# Fitting an antibody to a CENPB-type helix-turn-helix domain

A lone tyrosine sits on one helix of our target, among leucines and charged side chains. What should an antibody offer such a surface? The target is the HTH CENPB-type domain of chaetoglobosin A biosynthesis cluster protein C, from Chaetomium globosum.

Target sequence: DLPANSRKLTDLEERTIVQYILELDARAFPPRLRGVEDMANHLLRERDAPPVGKLWAHNFVKRQPQLRTR

Starting antibody Fv: VH: QVQLVESGGGVVRPGRSLRLSCAASGFPFRLYAMNWVRQAPGKGLEWVAYIFPFGKIIYYRDSVKGRFTISRDDSKNTLYLQMNSLRTEDTAVYYCARRNVDTVDGLTAPIGFDVWGLGTTVTVSS VL: DIVMTQSPLSLSVTPGEPASISCRSSQSLLNKYGYNQLDWYLQKPGHSPQLLIYLASYRASGVPDRFSGSGSGTEYTLKISRVEAEDVGVYYCMQSLQIPWTFGQGTKLEIK

The two are predicted to dock like this:
């Protein structure tokens, strides 16, 4: 499992991003990894935290069991 | 103490506007999708509008689309419904409701509307 | 739009006896992850609705275990094993699979 969970986002923030992906998928417009990254950075910006790294969105989606089998 | 309190209802004539507010407390409002649900006098429940955090996703029922605007101010923990061009069929109690999502059997799944406000009454009559 | 049809629309029950409310949808509520996106709400007289059951069969927090939900696809049932006085009100099913999200017409439960 590549980057250890660095705790850039809280559990509730991560759940919000999973919900975002699922809501768009239900509308047949699943977000690209850039959209996942943008959502994460929006959450971080709201609390003045630095943005996630380049691979964060890829690794996040990969470690979500509900999203991995796509 | 998780709480939602609506305000801004009133009696207006058709064609006029009202703005409803819903003040949230006791939970991190900015991380939850929010809804408006209405109930006409003596009638059942009717979903009206949905807004995702940061306004990233917005849905409306067809009968209000173009007339109502849902919005949120996450810095004030407040949900809004701007209602323009009101019609008599918009007469109802308006509830704000939190949509929850949690892990169910290892998967993320919707849990429904788990927190509701007390409602605010809108009456549109000639 | 998915049409939700409840039956009965009114129910009068002797305290301590069971009650059963059915809800039928005009199309399947099963999502691609295997969940039936059907919720049940109770609106007690003079109160806001409260969530009872989500995903057809899961009880919401604080809901007594005399409430149970079952069903899949297009047919769903809410059961109360022993009705108590506090259970009076109007019960609604709601689908959250497809926008617009829609409620059933409601079932009014009263005590005999």
């Amino acid at each position: 499992d590549l980057p250890a969970n660095s705790r850039k986002l809280t559990d509730l923030e991560e759940r919000t991003i999973v919900q975002y992906i699922l809501e768009l998928d239900a509308r047949a417009f699943p977000p690209r990894l850039r959209g996942v990254e943008d959502m994460a950075n929006h959450l971080l910006r709201e609390r003045d935290a630095p943005p996630v790294g380049k691979l964060w969105a890829h690794n996040f989606v990969k470690r979500q069991p509900q999203l991995r089998t796509r | 103490q998780v709480q939602l309190v609506e305000s801004g209802g009133g009696v207006v004539r058709p064609g006029r506007s009202l703005r409803l507010s819903c003040a949230a407390s006791g939970f991190p409002f900015r991380l939850y999708a929010m809804n408006w649900v209405r109930q006409a006098p003596g009638k059942g429940l009717e979903w009206v509008a949905y807004i995702f955090p940061f306004g990233k996703i917005i849905y409306y029922r067809d009968s209000v689309k173009g007339r109502f605007t849902i919005s949120r101010d996450d810095s004030k923990n407040t949900l809004y419904l701007q209602m323009n061009s009101l019609r008599t069929e918009d007469t109802a109690v308006y509830y704000c409701a939190r949509r929850n999502v949690d892990t169910v059997d290892g998967l993320t799944a919707p849990i429904g509307f788990d927190v509701w406000g007390l409602g605010t009454t809108v009456t549109v009559s000639s | 739009d998915i049409v939700m049809t409840q039956s009965p629309l009114s129910l009068s029950v002797t305290p301590g006896e069971p009650a059963s409310i059915s809800c039928r949808s005009s199309q399947s509520l099963l999502n691609k992850y295997g969940y039936n996106q059907l919720d049940w709400y109770l609106q007690k007289p003079g109160h806001s609705p409260q969530l009872l059951i989500y995903l057809a069969s899961y009880r919401a927090s604080g809901v007594p275990d005399r409430f149970s939900g079952s069903g899949s696809g297009t047919e769903y049932t809410l059961k109360i094993s022993r009705v108590e006085a506090e259970d009076v009100g109007v019960y609604y099913c709601m689908q959250s699979l497809q926008i617009p999200w829609t409620f059933g017409q409601g079932t009014k439960l009263e005590i005999k």

All structures and outcomes here are computed rather than measured, with each mutation's effect inferred from a predicted interface. Numbering runs sequentially along each chain, without an antibody scheme.

At the start, the heavy-chain loop CDR-H2 gathers around that tyrosine, target Tyr20. CDR-H1 covers target Leu12 and Glu13, CDR-H3 reaches target Arg15, Glu23 and Gln66, and the light-chain loop CDR-L1 meets target Leu22 and Asp25. Each variant is made from, and compared with, the best design so far: the parent.

## Heavy-chain Pro53 to Val, Arg99 to Glu and Val101 to Ile

Is this variant likely to gain or lose affinity? It is likely to lose it. In the parent, heavy-chain Pro53 rests on target Thr16, heavy-chain Val101 on target Gln19, and heavy-chain Arg99 forms a salt bridge with target Glu23. The variant cannot be placed reliably, so charge repulsion is only a suspect.

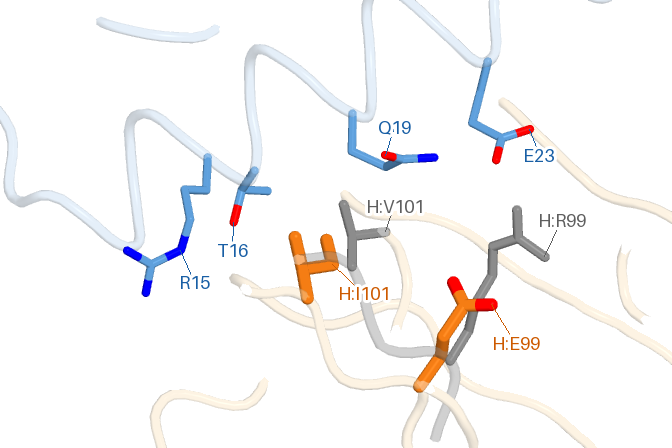
Heavy-chain Val101 to Ile and Arg99 to Glu, with old side chains gray, new ones orange, and target Arg15, Thr16, Gln19 and Glu23 blue. The close-ups each come from a single predicted structure, whose polar contacts are dashed; only those that persist from model to model count as bonds in the text.

## Heavy-chain Arg99 to Glu and Val101 to Ile, light-chain Asn31 to Asp

Does predicted binding go down after these mutations? Yes, it does. Heavy-chain Ile101 lies against target Arg15 and Gln19, but neither new acid finds a steady partner. Salt bridges to target Glu23, Arg15 and Asp25 disappear. Added negative charge probably suits the acidic end of this helix poorly.

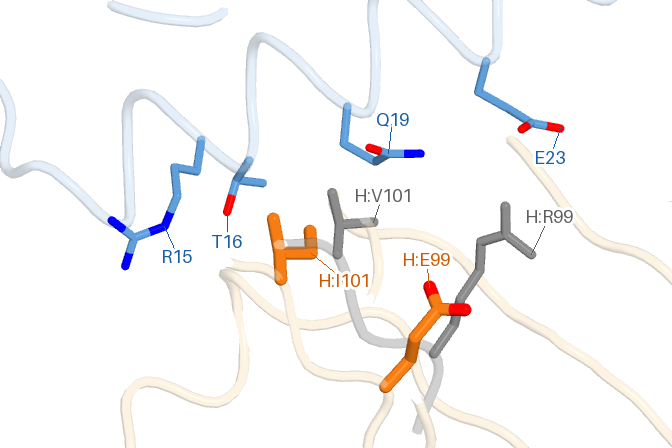
Heavy-chain Val101 to Ile and Arg99 to Glu, with target Arg15, Gln19 and Glu23.

## Heavy-chain Val101 to Ile

In the model, does this mutation alone tighten or loosen the complex? Neither, so the parent stays. Isoleucine touches target Gln19 as valine does, while heavy-chain Asp102 loses its bridge to target Arg15. This makes the charge reversal at heavy-chain 99 the likelier cause of both earlier losses.

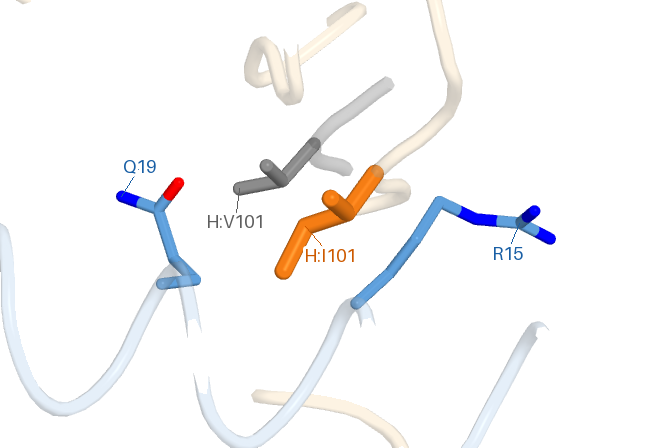
Heavy-chain Val101 to Ile, with target Arg15 and Gln19.

## Heavy-chain Tyr32 to Leu

Should we expect a worse binder than the parent? No, it is predicted to bind better, and it becomes the parent. The CDR-H1 tyrosine leans on target Leu12, which leucine only grazes. Elsewhere, heavy-chain Leu31, Phe54 and Thr108 gain contact with target Leu43, Tyr20 and Arg15, respectively. The benefit may come from the surrounding loops settling differently.

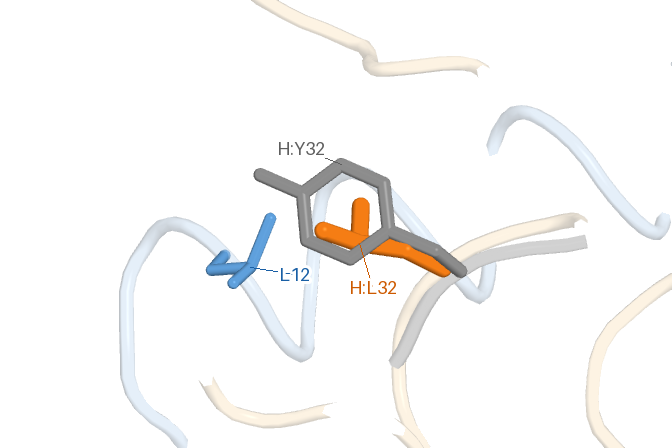
Heavy-chain Tyr32 to Leu, with target Leu12.

## Heavy-chain Arg30 to Tyr, Val101 to Ile and Pro110 to Tyr

Is affinity likely to rise or fall? Neither; it is predicted to hold, and the parent stays. Heavy-chain Tyr30 replaces salt bridges with a hydrogen bond and packing. Heavy-chain Ile101 spreads over target Leu12, Arg15 and Thr16, and heavy-chain Tyr110 meets target Gln19. However, heavy-chain Tyr50 and Arg99 lose their polar bonds to target Glu23, perhaps cancelling those gains.

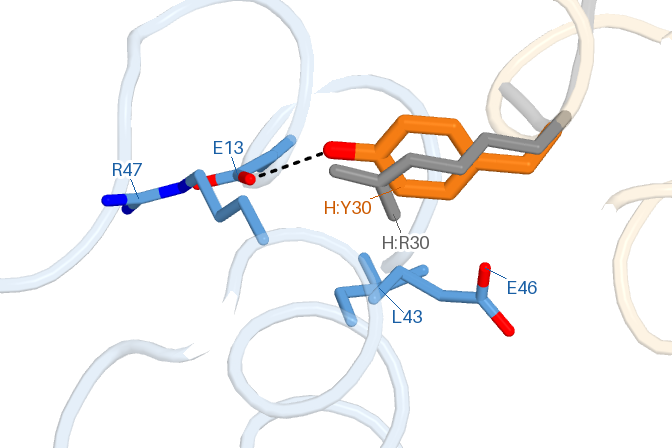
Heavy-chain Arg30 to Tyr, with target Glu13, Leu43, Glu46 and Arg47.

## Heavy-chain Arg30 to Tyr

Does predicted binding drop with this mutation alone? No, it stays level, and the parent is kept. Arginine pairs with target Glu13 and Glu46 but sits near the like charge of target Arg47. Tyrosine hydrogen-bonds to target Glu13 and lies against Leu43 and Glu46. With some contacts lost elsewhere, it looks like an even trade.

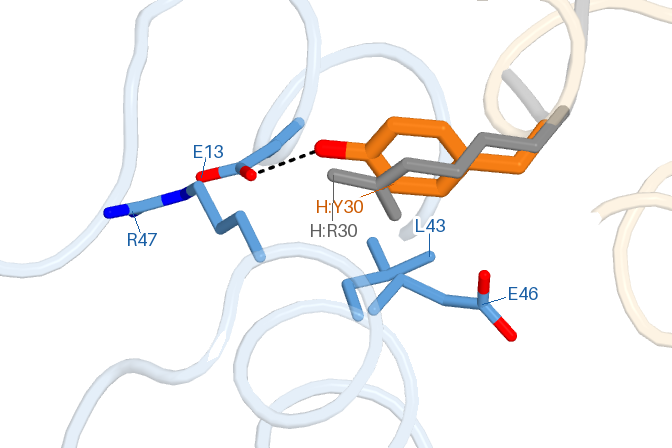
Heavy-chain Arg30 to Tyr, beside target Glu13, Leu43, Glu46 and Arg47.

## Heavy-chain Arg30 to Tyr, Asn100 to Asp and Pro110 to Tyr

Does the modelled complex tighten or loosen? It loosens. Both tyrosines make the contacts we have already seen, and heavy-chain 100 has no steady partner in either form. Meanwhile, heavy-chain Phe52 leaves target Thr16 and Gln19, and heavy-chain Tyr50 loses its bond to target Glu23. The aspartate may act indirectly, but this variant does not isolate it.

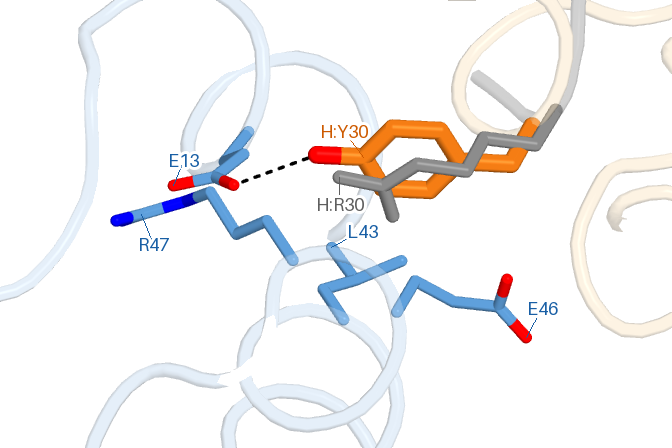
Heavy-chain Arg30 to Tyr, near target Glu13, Leu43, Glu46 and Arg47.

## Heavy-chain Arg30 to Ser, Leu107 to Ser and Thr108 to Val

Is this a weaker binder than the parent in the model? Yes, it is predicted to bind worse. Heavy-chain Ser30 gives up the bridges to target Glu13 and Glu46 without replacing them. In CDR-H3, Ser107 keeps target Gln66 but loses Pro65, while heavy-chain Val108 preserves threonine's contacts. The serines are plausibly too short for these positions.

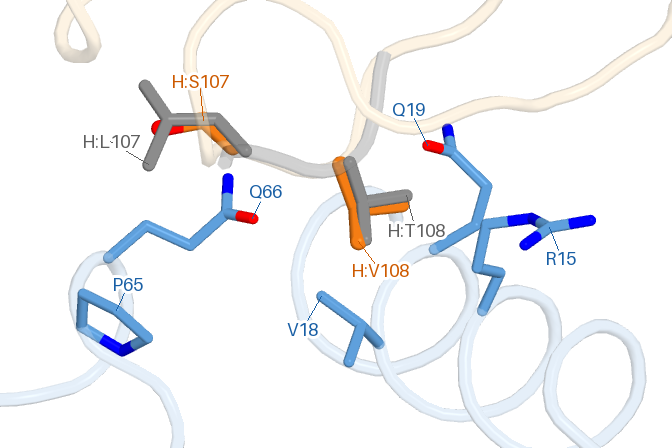
Heavy-chain Thr108 to Val and Leu107 to Ser, with target Arg15, Val18, Pro65 and Gln66.

## Heavy-chain Leu32 to Phe, Val101 to Ile and Thr103 to Glu

Would you expect a gain or a loss of affinity? The prediction is a slight loss. Heavy-chain Phe32 restores packing against target Leu12, and heavy-chain 101 shifts from target Arg15 to Gln19. Heavy-chain Glu103, like the threonine, only brushes target Arg15 and forms no salt bridge. These contacts do not explain the dip.

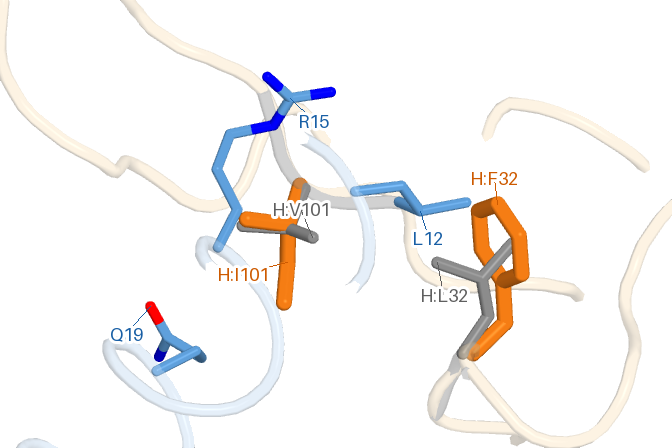
Heavy-chain Val101 to Ile and Leu32 to Phe, with target Leu12, Arg15 and Gln19.

## Heavy-chain Phe52 to Gln, Phe54 to Leu and Thr108 to Glu

Does computed binding go down here? Yes, sharply, and no dependable arrangement emerges. In the parent, both phenylalanines touch target Tyr20, and heavy-chain Phe54 also covers target Met39, His42 and Leu43. Heavy-chain Thr108 fits against target Arg15 and Val18. Removing the rings could be costly, as could putting a charge beside that valine.

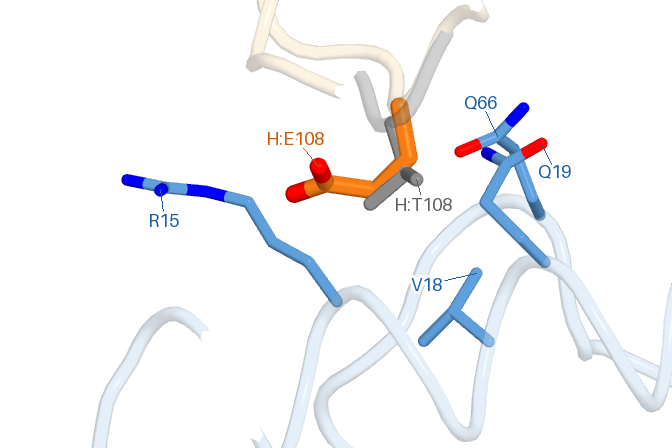
Heavy-chain Thr108 to Glu, with target Arg15, Val18, Gln19 and Gln66.

## Light-chain Tyr33 to Arg

Does this mutation tighten or loosen the modelled complex? It loosens it. The CDR-L1 tyrosine spans target Leu22 and Gln66, whereas arginine keeps only Gln66. Light-chain Lys32 loses its bridge to target Asp25, as does heavy-chain Asp102 to target Arg15. A neutral ring probably suits the leucine better, and target Arg70 nearby may disfavor another positive charge.

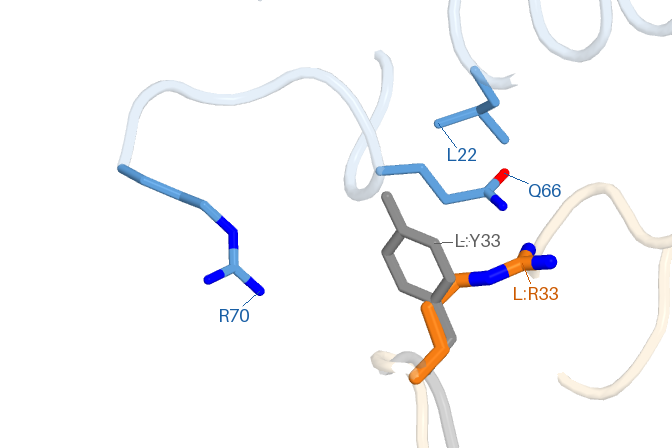
Light-chain Tyr33 to Arg, with target Leu22, Gln66 and Arg70.

## Heavy-chain Phe52 to Trp and Thr108 to Leu, light-chain Tyr33 to His

Is this variant predicted to bind worse than the parent? Yes, far worse, with no trustworthy placement on the target. The mutations alter the side chains covering target Tyr20, Val18 and Leu22 all at once. Tryptophan and leucine may be too bulky, but we cannot divide the blame.

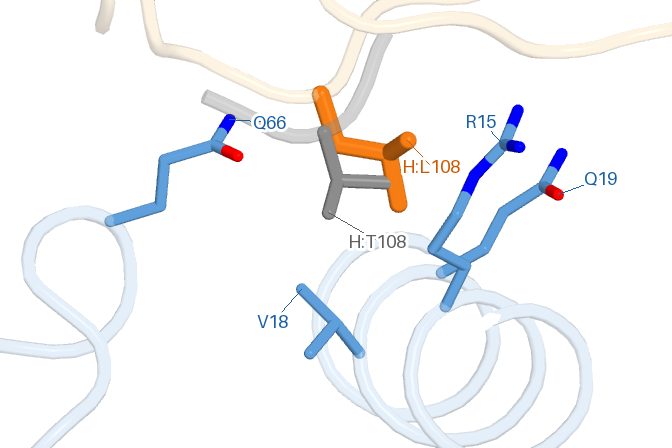
Heavy-chain Thr108 to Leu, with target Arg15, Val18, Gln19 and Gln66.

## Heavy-chain Leu32 to Tyr, Asp102 to Glu and Thr103 to Glu

Is this variant likely to gain affinity or lose it? The model expects a loss. Heavy-chain Tyr32 returns to target Leu12, and the contacts with target Leu43 and Tyr20 that arrived with leucine vanish. Both glutamates merely skim target Arg15, so aspartate's salt bridge is gone. Undoing the earlier improvement probably contributes.

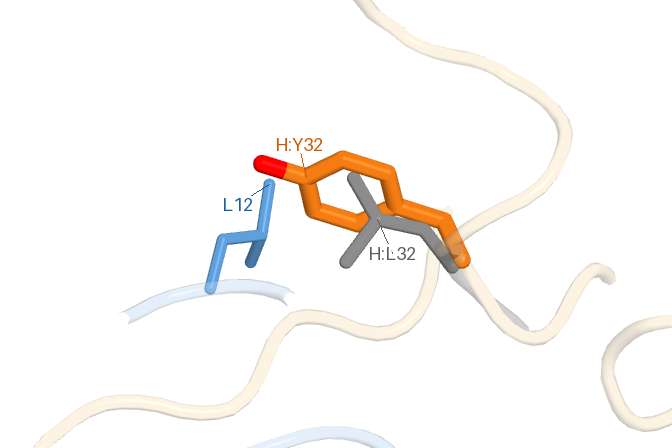
Heavy-chain Leu32 to Tyr, with target Leu12.

## Heavy-chain Arg30 to Tyr, Val101 to Ile and Ile111 to Thr

Does predicted binding fall after these mutations? No, it rises slightly, and this becomes the parent. Heavy-chain Tyr30 again trades salt bridges for a hydrogen bond and packing. Heavy-chain Ile101 covers target Leu12, Arg15, Thr16 and Gln19, where valine meets only Arg15. Heavy-chain 111 makes no steady contact either way, though it might influence the shape of CDR-H3. The small gain belongs to the combination.

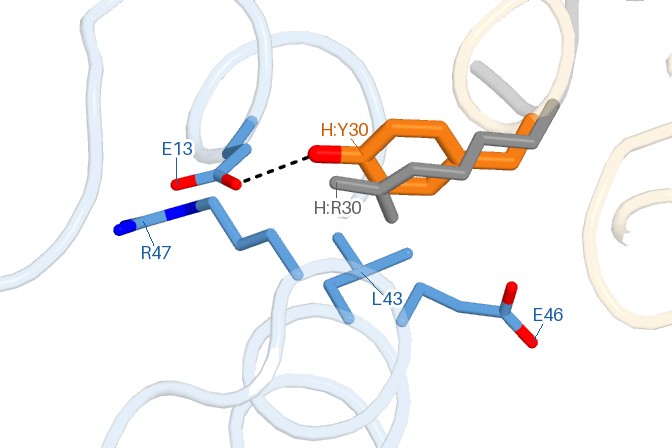
Heavy-chain Arg30 to Tyr, with target Glu13, Leu43, Glu46 and Arg47.

## Heavy-chain Tyr30 to Arg, Ile101 to Val and Pro110 to Gly

Is the modelled complex tighter or looser? It is about the same, so the parent stays. Heavy-chain Arg30 recovers its bridges to target Glu13 and Glu46, while heavy-chain Val101 gives up target Leu12 and Thr16. Glycine, like proline, hardly reaches target Gln19. These positions appear to allow some latitude.

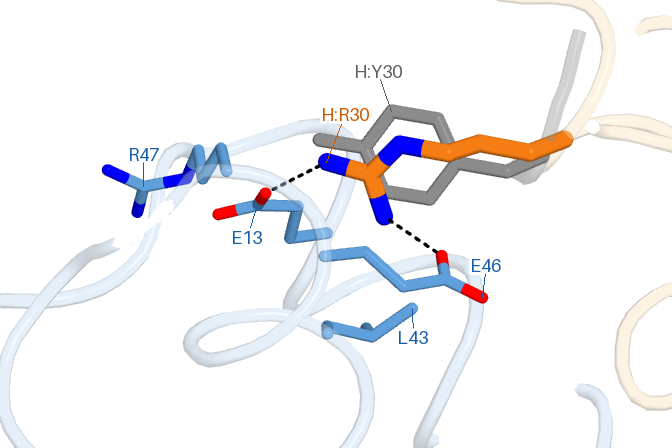
Heavy-chain Tyr30 to Arg, with target Glu13, Leu43, Glu46 and Arg47.

## Heavy-chain Tyr30 to Glu, Lys56 to Tyr and Ile101 to Asp

Should we expect weaker binding than the parent's? Yes, that is the prediction. Heavy-chain Tyr56 improves on lysine's glancing contacts, touching target Tyr20 and Met39 and hydrogen-bonding to His42. Heavy-chain Asp101 bridges to target Arg15 but abandons Leu12 and Thr16. Heavy-chain Glu30 holds nothing, perhaps repelled by target Glu13 and Glu46. The new bonds apparently fail to repay the losses.

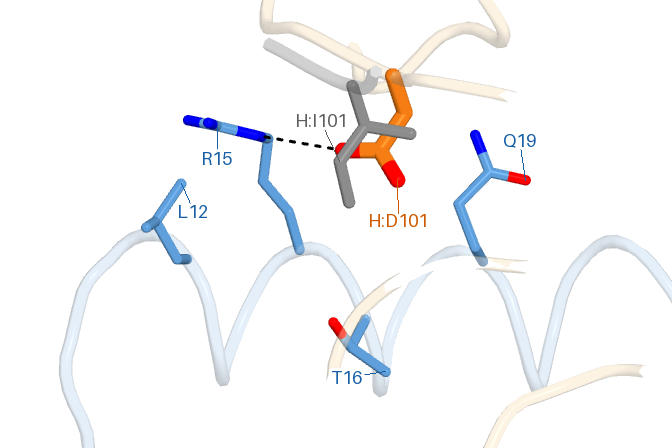
Heavy-chain Ile101 to Asp, with target Leu12, Arg15, Thr16 and Gln19.

## Heavy-chain Asn100 to Asp

Is affinity likely to improve or decline? It is predicted to decline slightly. Asparagine has no steady target contact, and aspartate only grazes target Leu12. Among other shifts, heavy-chain Arg99 loses its bridge to target Glu23 and heavy-chain Ile101 leaves target Leu12. The new charge may unsettle its CDR-H3 neighbors.

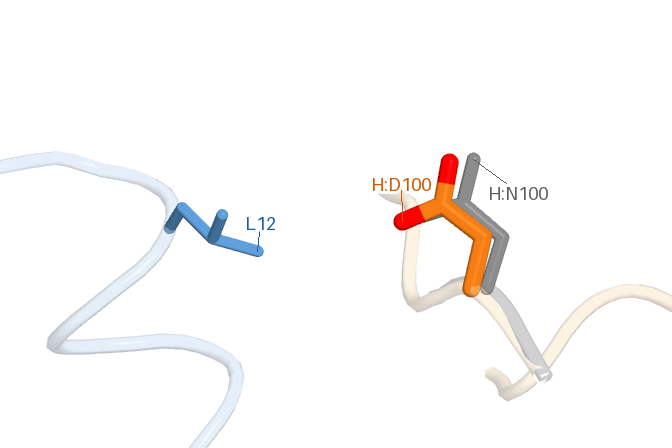
Heavy-chain Asn100 to Asp, with target Leu12.

## Heavy-chain Leu32 to Phe

Does computed binding go down with this mutation? No, it stays level, and the parent remains. Phenylalanine sits more fully against target Leu12, but heavy-chain Ile101 loses that same residue, so one contact may simply replace another. Since a ring is tolerated here, size alone seems not to explain tyrosine's poorer showing.

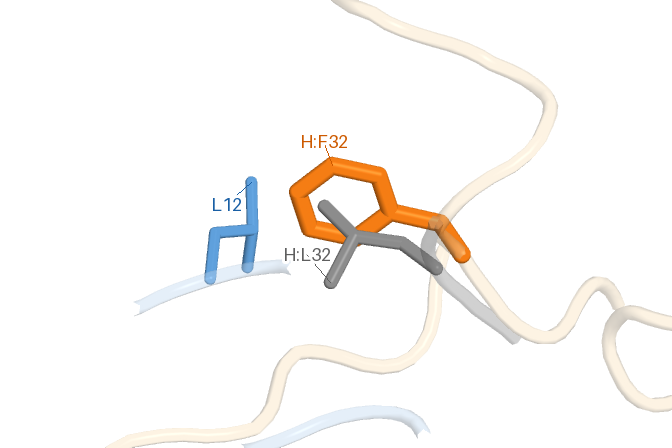
Heavy-chain Leu32 to Phe, with target Leu12.

## Heavy-chain Phe52 to Tyr, Phe54 to Val and Tyr59 to Asp

In the model, do these CDR-H2 mutations tighten or loosen the complex? They tighten it, and all are kept. Heavy-chain Tyr52 retains the ring's packing and adds hydrogen bonds to the backbone of target Thr16 and Tyr20. Heavy-chain Val54 keeps target Met39 and His42 but releases Tyr20 and Leu43. Heavy-chain Asp59 turns packing against target Arg27 into a salt bridge. The new polar bonds plausibly drive the gain, though no mutation here is tested alone.

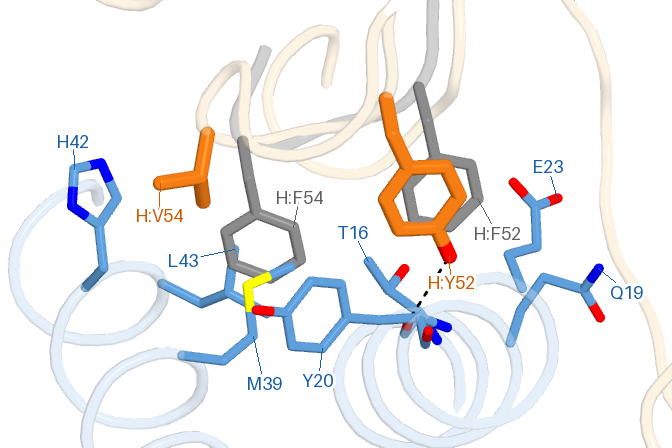
Heavy-chain Phe52 to Tyr and Phe54 to Val, with target Thr16, Tyr20, Met39 and His42.

## What does this target want from a binder?

That last variant is the best overall, with a confidently modelled interface and far better predicted binding than the start. It carries heavy-chain Arg30 to Tyr, Tyr32 to Leu, Phe52 to Tyr, Phe54 to Val, Tyr59 to Asp, Val101 to Ile and Ile111 to Thr.

Final design: VH: QVQLVESGGGVVRPGRSLRLSCAASGFPFYLLAMNWVRQAPGKGLEWVAYIYPVGKIIDYRDSVKGRFTISRDDSKNTLYLQMNSLRTEDTAVYYCARRNIDTVDGLTAPTGFDVWGLGTTVTVSS VL: DIVMTQSPLSLSVTPGEPASISCRSSQSLLNKYGYNQLDWYLQKPGHSPQLLIYLASYRASGVPDRFSGSGSGTEYTLKISRVEAEDVGVYYCMQSLQIPWTFGQGTKLEIK

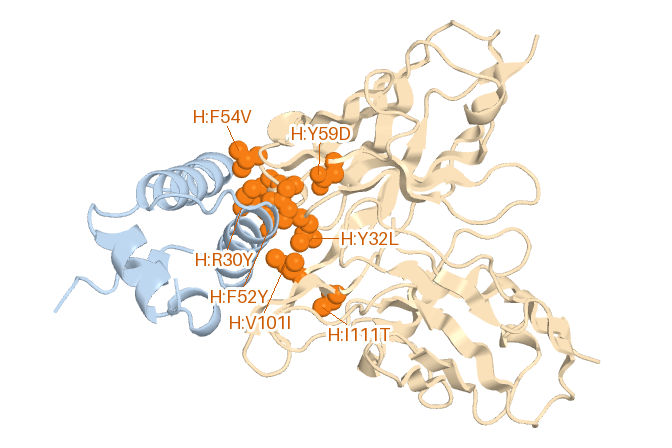
The final complex, with the target pale blue, the binder pale orange and side chains that differ from the start as orange spheres.

At the center, the predictions favor a ring at heavy-chain 52 lying along target Thr16, Gln19, Tyr20 and Glu23. The best combination puts tyrosine there, a compact hydrophobic residue at heavy-chain 54 against target Met39 and His42, and an acid at heavy-chain 59 facing target Arg27. Heavy-chain Tyr50 and Arg99 supply polar partners for target Glu23.

Around target Leu12, they favor leucine over tyrosine at heavy-chain 32, with phenylalanine tolerated, and isoleucine or valine at heavy-chain 101. Heavy-chain 30 does best with a long hydrogen-bond donor, tyrosine or arginine, reaching target Glu13 and Glu46. Around target Gln66, they favor keeping heavy-chain Leu107 and Thr108 and light-chain Tyr33, with light-chain Lys32 paired to target Asp25.

The predictions argue directly against arginine at light-chain 33 and, mildly, aspartate at heavy-chain 100. Combined mutations give less certain warnings: avoid acids at heavy-chain 30, 99 and 101, serines at heavy-chain 30 and 107, and above all simultaneous changes of size or polarity at heavy-chain 52 and 108.